Client: What chemical problem does this site pose? The target is an OsmC family peroxiredoxin from Bacillaceae, and the binder is an 83-residue minibinder.

Target sequence: MDIQWNQNGFHADLAFGRLDISSREEAGFRPYQLMIASIAVCSGTVLHNILEKKRIQLKDMIIQAKEERIPEEAGRIKSIHLHFILKGEHLKSDQIQKTLRMALRNCAMVRSVENSIDIKETFEIQSCFKLSSMRNR

Starting binder sequence: MDKELLEEEVKEFVKELRKRFPKMLPTERNVARLEKAVFGMFIDHDTPEEVADELMMYAKDYAKDEDKDWFVERAREILEKVN

The two are predicted to dock like this:
């Protein structure tokens, strides 16, 4: 991967497309946001893959990531809270909790930073009301 | 489940993992993380086969198919002691 400097920041030409990176949000994606996004997406991908192997079908997944930074340490990321919003039918809270823990234990990006960044995970299940005669009470 | 005994059994098992896969655990910091992860595997799974399946995933770059039988046997022995 070659990363080239320009007057507005940096860019890289990757297989999927050009990635513009800058400390200025109008000129590109900020480096710390890319780091957080990669951790969140890796975690969500592993979770989805494990759920598929268990024959559990998700209708949707949203990951809300909130970081805590230490200004005195050059804005180092201290912690990241990943909150998973899961939509699907017959999702069981105890099973999702265990599978989410398994996903993070086996996420390459989480393992790459586990000695420096505290990663916390939570989830919520958005219930799908069964499509039955009780729906329109 | 006897969680205090499980903690002791997991520490011993991680020592065995270090001997079997020395490149997987190059530092003491990694040992503590593996102990926490393996403890969680035993808490979250009901069967030795499920624990072994996650161990195969966790050690993907080091463990071969022939290691799975050893994971199952060790997980079975630990679960029998702590349950």
């Amino acid at each position: 991967m070659d990363i080239q400097w320009n007057q507005n920041g940096f860019h890289a030409d990757l297989a999927f497309g050009r990635l513009d990176i800058s400390s200025r949000e109008e000129a590109g994606f900020r480096p710390y946001q890319l780091m957080i996004a990669s951790i969140a997406v890796c975690s969500g991908t592993v979770l989805h893959n494990i759920l598929e192997k268990k024959r559990i079908q998700l209708k949707d997944m949203i990951i809300q990531a909130k970081e805590e930074r230490i200004p005195e340490e050059a804005g180092r990321i201290k912690s990241i809270h990943l909150h998973f919003i899961l939509k699907g039918e017959h999702l069981k809270s105890d099973q999702i909790q265990k599978t989410l823990r398994m996903a993070l234990r086996n996420c390459a990006m989480v393992r790459s930073v586990e000695n420096s960044i505290d990663i916390k995970e939570t989830f919520e299940i958005q219930s799908c009301f069964k499509l039955s005669s009780m729906r329109n009470r | 489940m006897d969680k205090e005994l499980l903690e002791e059994e997991v520490k011993e098992f991680v020592k065995e993992l270090r001997k079997r896969f020395p490149k997987m655990l190059p530092t003491e910091r990694n040992v503590a993380r593996l102990e926490k992860a393996v403890f969680g595997m035993f808490i979250d799974h009901d069967t030795p086969e499920e624990v072994a399946d996650e161990l195969m995933m966790y050690a993907k770059d080091y463990a071969k198919d022939e290691d799975k039988d050893w994971f199952v046997e060790r997980a079975r022995e630990i679960l029998e002691k702590v349950n």

Consultant: The site is mostly helical and rich in positive charge. The target's Lys98, Arg101, Arg105 and Arg111 lie among nonpolar residues such as Ile50 and Met102, with Glu114 and Asn115 in a loop. A binder has to cover the greasy parts without leaving charged and polar groups short of partners. Every structure and outcome we discuss is computed, not measured. Each design is built on and compared with the baseline, meaning the best design so far.

Client: What happens with p.Arg33Tyr and p.Asp44Gln, both in the binder's second helix?

Consultant: That design is predicted to bind far worse. In the baseline, Arg33 rests against the target's Glu114, while Asp44 lies against its Lys98 and forms salt bridges with its Arg101 and Arg105. The variant cannot be placed reliably. Neutral glutamine cannot form salt bridges, a plausible cost, but the tyrosine may contribute too.

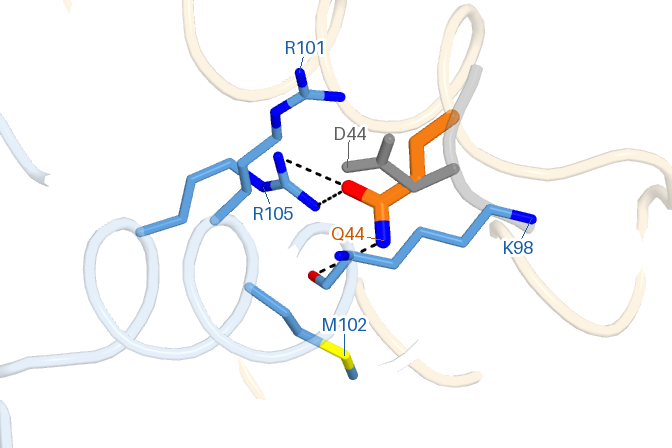
The p.Asp44Gln replacement, with the old side chain in gray, the new one in orange, and the target's Lys98, Arg101, Met102 and Arg105 in blue. The close-ups each come from a single predicted structure, whose polar contacts are dashed; a bond that most other predictions lack is treated as absent in the text.

Client: And p.Arg33Ile with p.Glu54Phe?

Consultant: The calculation strongly disfavors the pair. Glu54, in the binder's third helix, touches the target's Met102, forms a salt bridge with Arg105 and hydrogen-bonds to Asn106. No dependable binding mode emerges for the variant. Phenylalanine offers neither polar interaction, though we cannot separate its effect from the isoleucine's.

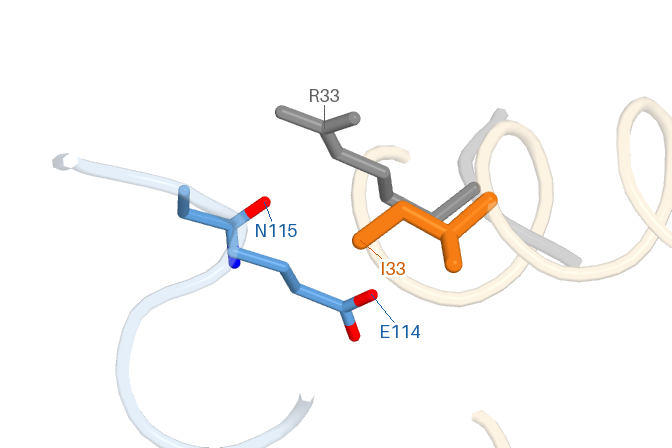
The p.Arg33Ile replacement, laid onto the baseline's pose, near the target's Glu114 and Asn115.

Client: How about p.Asp44Glu with p.Tyr58Phe?

Consultant: This design underperforms badly in silico. The binder's Tyr58, in the third helix, lies against the target's Arg105 and Arg111 and has hydrogen bonds involving backbone with Asn106 and Arg111. The variant's placement is uncertain. One replacement lengthens an acid and the other removes a hydroxyl, so the fit may be sensitive to small changes at either position.

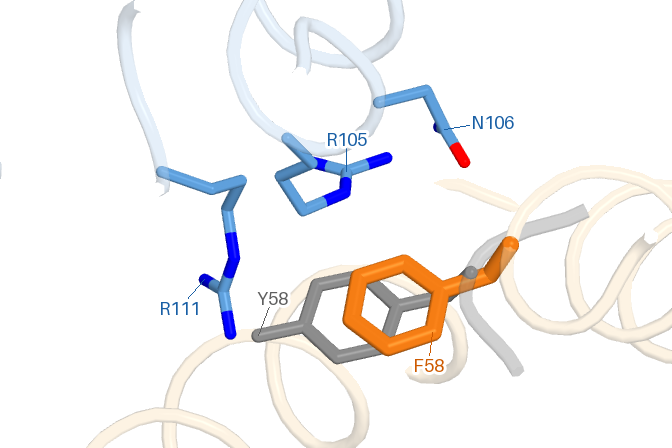
The p.Tyr58Phe replacement beside the target's Arg105, Asn106 and Arg111.

Client: What if p.Asp44Glu comes with p.Arg33Gly?

Consultant: It is a much poorer predicted binder, again without a trustworthy pose. Glycine removes the side chain that met the target's Glu114 and tends to loosen helices. Glutamate keeps the charge at binder position 44 but may misplace it. Either could be responsible.

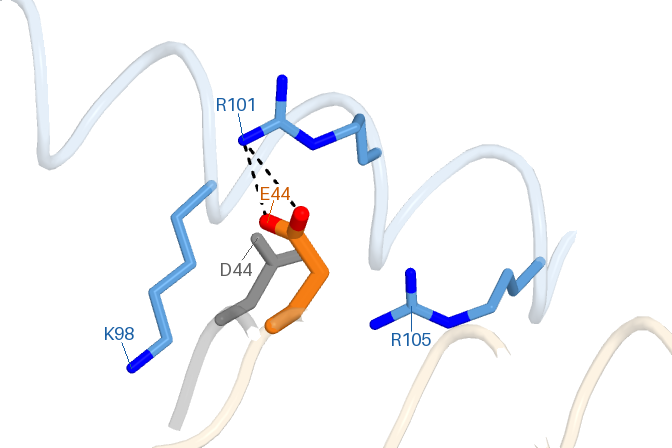
The p.Asp44Glu replacement with the target's Lys98, Arg101 and Arg105.

Client: What about p.Arg29Lys and p.Glu54Ser?

Consultant: They are heavily disfavored by the calculation. Arg29, in the binder's second helix, leans on the target's Asn115, and lysine is a fairly close substitute. Serine has neither the reach nor the charge of Glu54, making it the likelier culprit, but the model gives no firm arrangement to inspect.

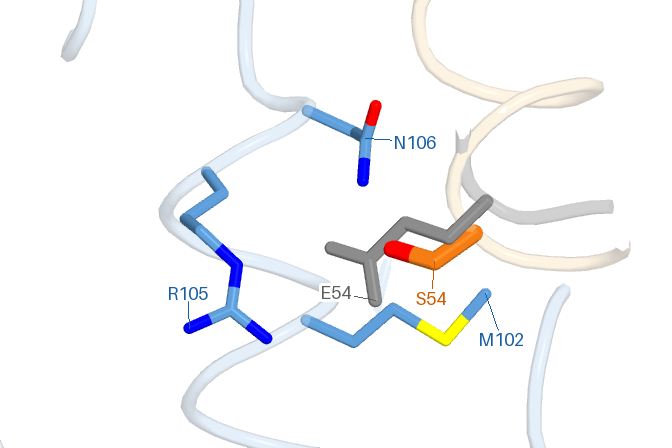
The p.Glu54Ser replacement near the target's Met102, Arg105 and Asn106.

Client: How do p.Ala37Gln and p.Met57Ser fare together?

Consultant: The design is predicted to bind much worse. In the binder's second helix, Ala37 only grazes the target's Arg105, whereas Gln37 settles against it and hydrogen-bonds to Glu114. In the third helix, Met57 covers the target's Ile50 and Asn106, whereas Ser57 merely brushes Asn106. I infer that losing this nonpolar cover outweighs the new polar contact, although neither replacement is tested alone.

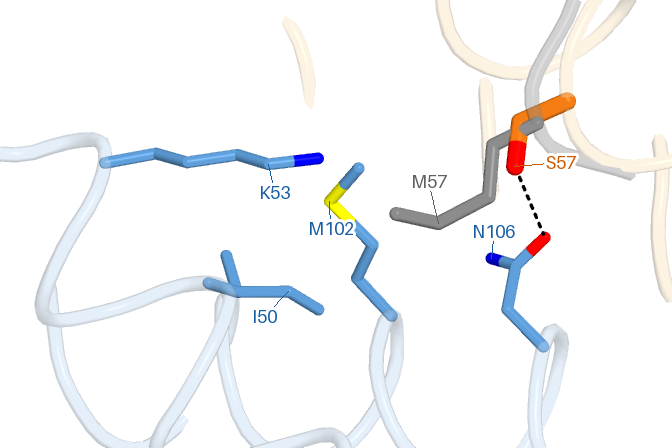
The p.Met57Ser replacement with the target's Ile50, Lys53, Met102 and Asn106.

Client: And p.Glu54Asp by itself?

Consultant: It underperforms in silico by a wide margin. Yet Asp54 keeps the glutamate's interactions with the target's Met102, Arg105 and Asn106. The binder's Met41 also gains contact with Arg105 and its Asp46 forms a salt bridge with Lys98, while its Arg29 leaves Asn115. These contacts do not explain so large a drop. Perhaps the binder must shift to bring a shorter acid within reach.

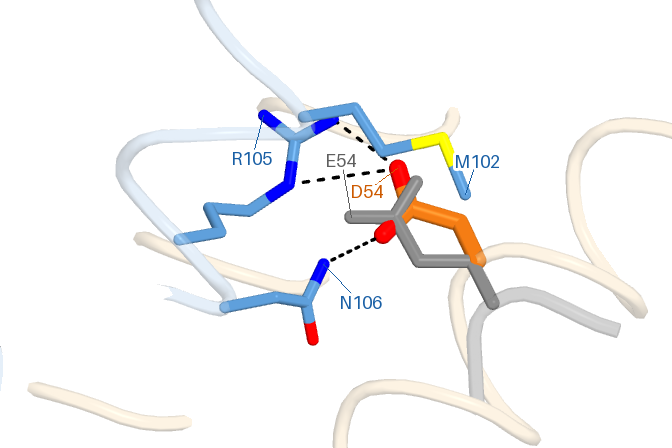
The p.Glu54Asp replacement beside the target's Met102, Arg105 and Asn106.

Client: What does p.Glu54Trp do?

Consultant: It makes a far poorer predicted binder, with no credible placement. A bulky, uncharged ring could in principle cover the target's Met102, but it cannot supply the salt bridge to Arg105 and may crowd the site.

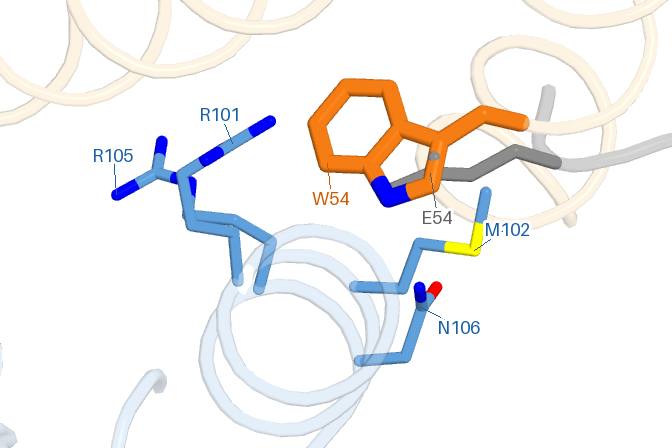
The p.Glu54Trp replacement among the target's Arg101, Met102, Arg105 and Asn106.

Client: And p.Glu54Gln?

Consultant: The calculation disfavors it sharply and finds no reliable pose. Glutamine has nearly the shape of glutamate and can still hydrogen-bond, but it is neutral. That suggests the negative charge facing the target's Arg105 matters, while the aspartate result suggests that length matters too.

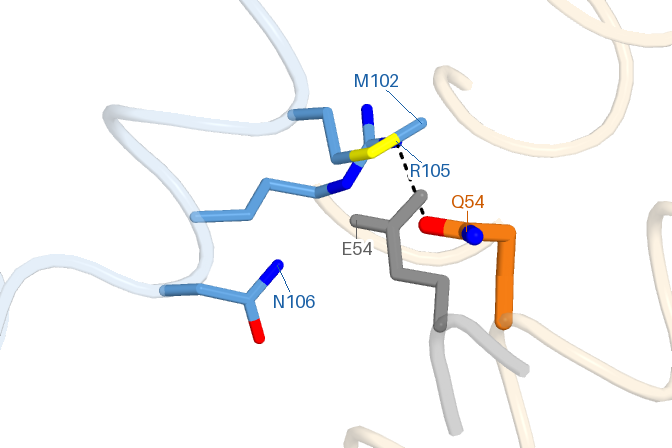
The p.Glu54Gln replacement facing the target's Met102, Arg105 and Asn106.

Client: What about p.Glu54Ser alone?

Consultant: It is predicted to bind far worse, and its position on the target is unresolved. Serine gives up both charge and length. This replacement is therefore enough to produce a large loss without p.Arg29Lys, its earlier partner. The baseline is still the starting design.

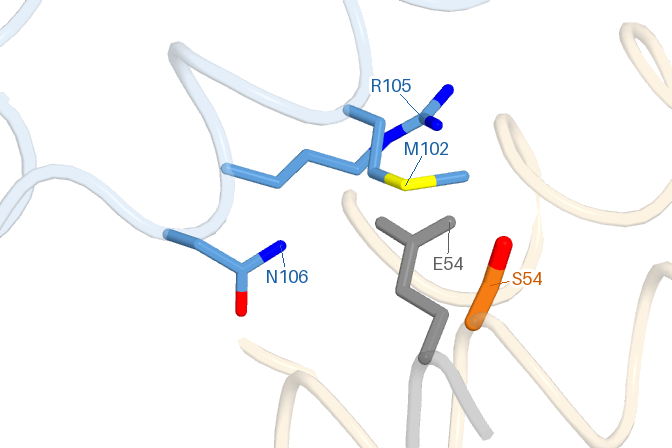
The p.Glu54Ser replacement with the target's Met102, Arg105 and Asn106.

Client: How does p.Arg33Asn with p.His45Trp compare?

Consultant: That design outperforms the baseline in silico. The binder's Asn33 stays against the target's Glu114 and adds hydrogen bonds to it and to Asn115. In the loop after the binder's second helix, His45 only skims the target's Met102, but Trp45 lies against both Met102 and Lys98. Neighboring Asp44 gains a backbone hydrogen bond with Lys98. A small amide plausibly suits the polar target loop, and a broad ring suits methionine and the hydrocarbon stem of lysine. The credit is shared, and both replacements enter the baseline.

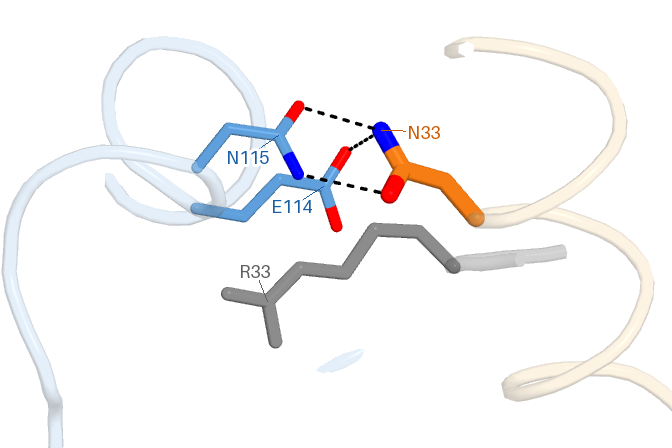
The p.Arg33Asn replacement beside the target's Glu114 and Asn115.

Client: From there, what about p.Asn33Arg with p.Trp45Asn?

Consultant: This is a poorer predicted binder. Arg33 still engages the target's loop, touching and hydrogen-bonding to Asn115 and to Glu114, the latter through its backbone. Asn45, however, hardly reaches the target's Met102 and no longer rests on Lys98, and the binder's Asp44 loses its backbone bond there. That points to the tryptophan as the greater loss, without isolating it. The baseline keeps Asn33 and Trp45.

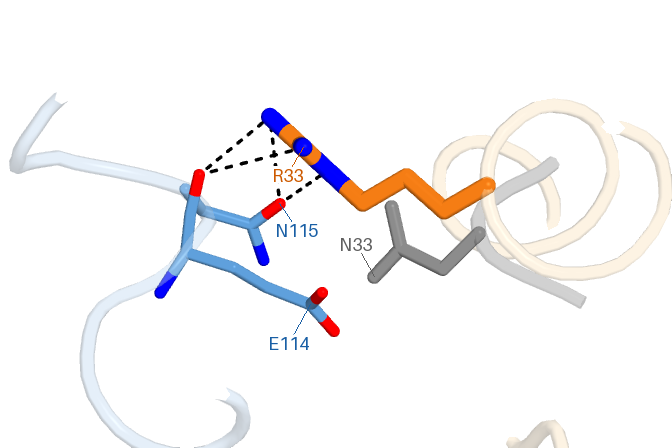
The p.Asn33Arg replacement near the target's Glu114 and Asn115.

Client: And p.Asp44Met with p.Glu54Val?

Consultant: The pair is strongly disfavored by the calculation, which yields no convincing pose. Both binder acids that pair with the target's Arg105 become nonpolar, and the partner of Arg101 goes too. Hydrophobic bulk apparently cannot stand in for those salt bridges.

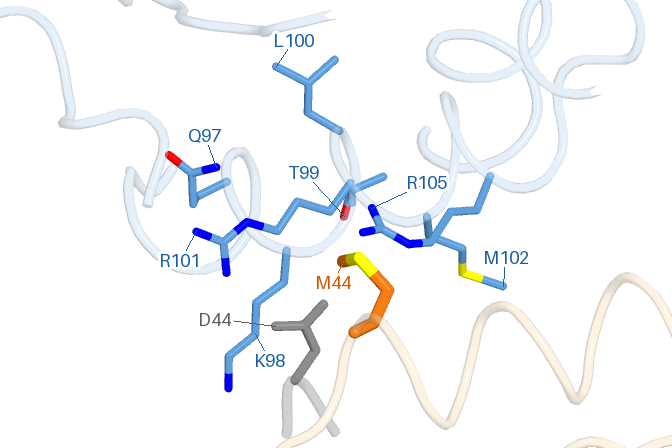
The p.Asp44Met replacement among target residues including Lys98, Arg101, Met102 and Arg105.

Client: What comes of p.Trp45Ile with p.Glu54Ile?

Consultant: The design underperforms severely in silico and cannot be positioned with confidence. It trades away the ring over the target's Lys98 and Met102 along with an acid facing Arg105. Since every lone replacement of the binder's Glu54 is so costly, we learn little about isoleucine at position 45.

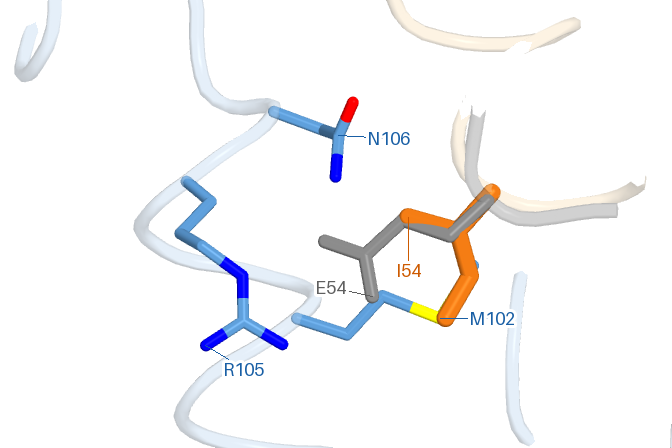
The p.Glu54Ile replacement, laid onto the baseline's pose, with the target's Met102, Arg105 and Asn106.

Client: How about p.Arg29Leu and p.Asp46Glu?

Consultant: Together they are predicted to bind better. The binder's Leu29 rests on the target's Asn115, as arginine did. Glu46, in the binder's loop, only grazes the target's Lys98, as aspartate did. The binder's Asn33 even loses its hydrogen bond to Asn115, so the contacts do not explain the gain. Shedding a positive charge may help against a basic site, but that is conjecture. Both replacements are carried into the baseline.

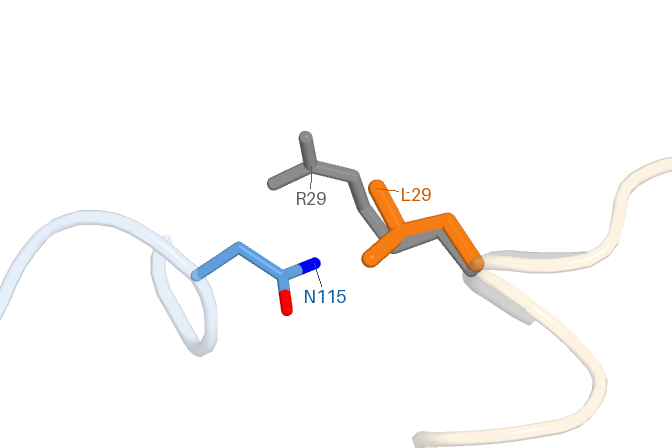
The p.Arg29Leu replacement next to the target's Asn115.

Client: What about p.Glu46Leu with p.Tyr58His?

Consultant: They give a much poorer predicted binder, with no settled pose. Leucine removes a negative charge at the fringe of the target's Lys98, and histidine offers a smaller ring to its Arg105 and Arg111. Tyr58 makes the closer contacts, so I suspect its loss more, though the pairing leaves this open.

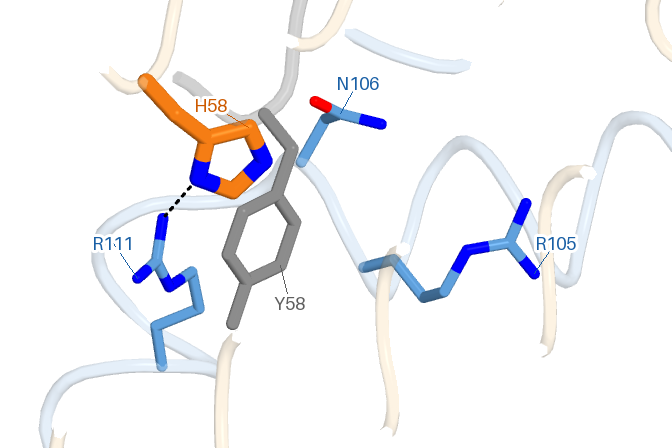
The p.Tyr58His replacement beside the target's Arg105, Asn106 and Arg111.

Client: And p.Asp44Gln with p.Met57Trp?

Consultant: The calculation heavily disfavors this design. Trp57 keeps methionine's contacts with the target's Ile50 and Asn106 and spreads onto Asn49, Lys53 and Met102. Gln44 still touches Lys98 and hydrogen-bonds to its backbone, but the salt bridges to Arg101 and Arg105 give way to a hydrogen bond with Arg105. The binder's Leu29 leaves Asn115, and its Tyr58 slips off Arg105 and swaps its backbone bond with Arg111 for another hydrogen bond to that residue. The wider footprint seems not to repay the lost charge, or the large ring may itself displace the binder.

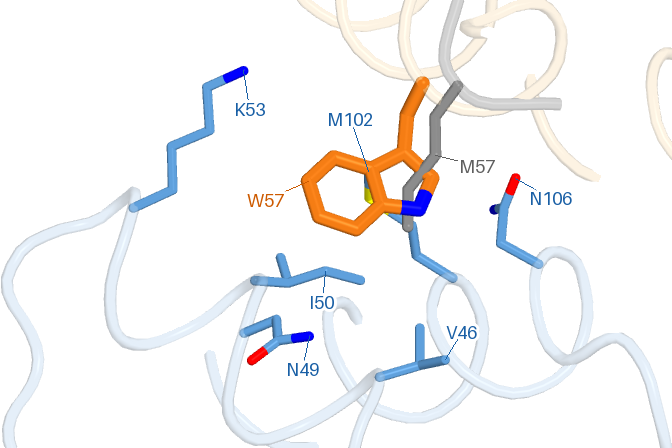
The p.Met57Trp replacement among target residues including Asn49, Ile50, Lys53, Met102 and Asn106.

Client: What if p.Asp44Gln comes with p.Glu46Leu?

Consultant: That is predicted to bind far worse, and no reliable complex emerges. The binder loses two negative charges near the target's Lys98, Arg101 and Arg105. Every design that replaces Asp44 fares badly, which suggests it matters, although each carries a second replacement.

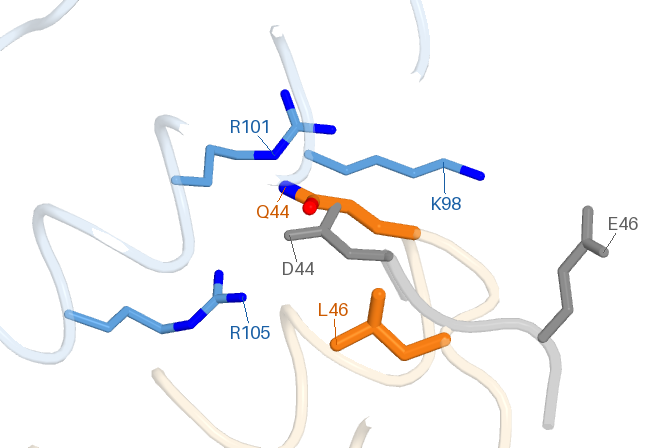
The p.Asp44Gln and p.Glu46Leu replacements, laid onto the baseline's pose, with the target's Lys98, Arg101 and Arg105.

Client: And p.Leu34Met?

Consultant: It is favored by the calculation and becomes the baseline. Neither leucine nor methionine at this position in the binder's second helix keeps a steady contact with the target. However, the adjacent Asn33 regains its hydrogen bond to the target's Asn115. The benefit is probably indirect, perhaps from a flexible side chain letting the helix settle differently.

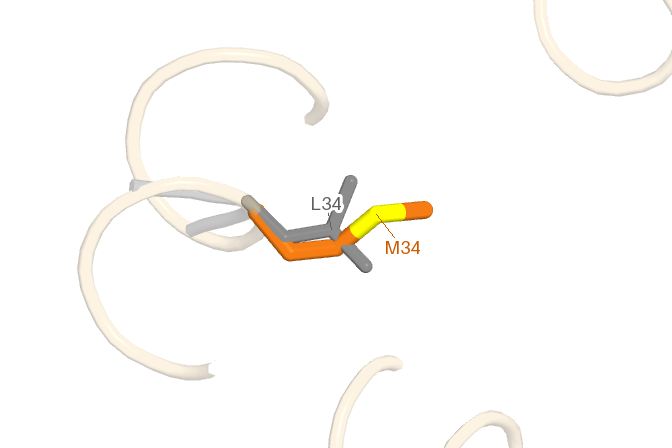
The p.Leu34Met replacement, with no target residue close enough to be drawn.

Client: Which design is best overall?

Consultant: The one we have just reached, carrying p.Arg29Leu, p.Arg33Asn, p.Leu34Met, p.His45Trp and p.Asp46Glu. It is predicted to bind far better than the starting design, and its interface is modelled with confidence.

Final binder sequence: MDKELLEEEVKEFVKELRKRFPKMLPTELNVANMEKAVFGMFIDWETPEEVADELMMYAKDYAKDEDKDWFVERAREILEKVN

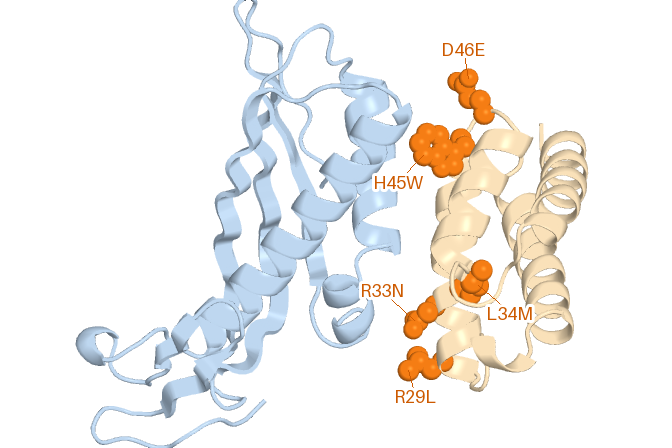
The whole final complex, with the target in pale blue, the binder in pale orange, and side chains that differ from the start as orange spheres.

Client: So what does this target want from a binder?

Consultant: The predictions favor well-placed acids flanked by larger side chains that cover the surface. The clearest case is glutamate at binder position 54, facing the target's Arg105 and Asn106, where both charge and length seem to count. Aspartate at position 44 pairs with the target's Arg101 and Arg105, though its evidence comes only from paired replacements.

With the same caveat, they favor binder tryptophan at 45 over the target's Lys98 and Met102, methionine at 57 over Ile50 and Asn106, and tyrosine at 58 against Arg105 and Arg111. Toward the target's Glu114 and Asn115, the preferred binder has leucine at 29 and a hydrogen-bonding asparagine at 33, with methionine at 34 helping indirectly. Glutamate at 46 stays on the fringe, with no clear role of its own.

The predictions argue against neutralizing or resizing the acids at 44 and 54, and against shrinking the side chains at 45, 57 and 58. They also warn against judging a design by added contacts, since several designs gain contacts here and are still predicted to bind far worse.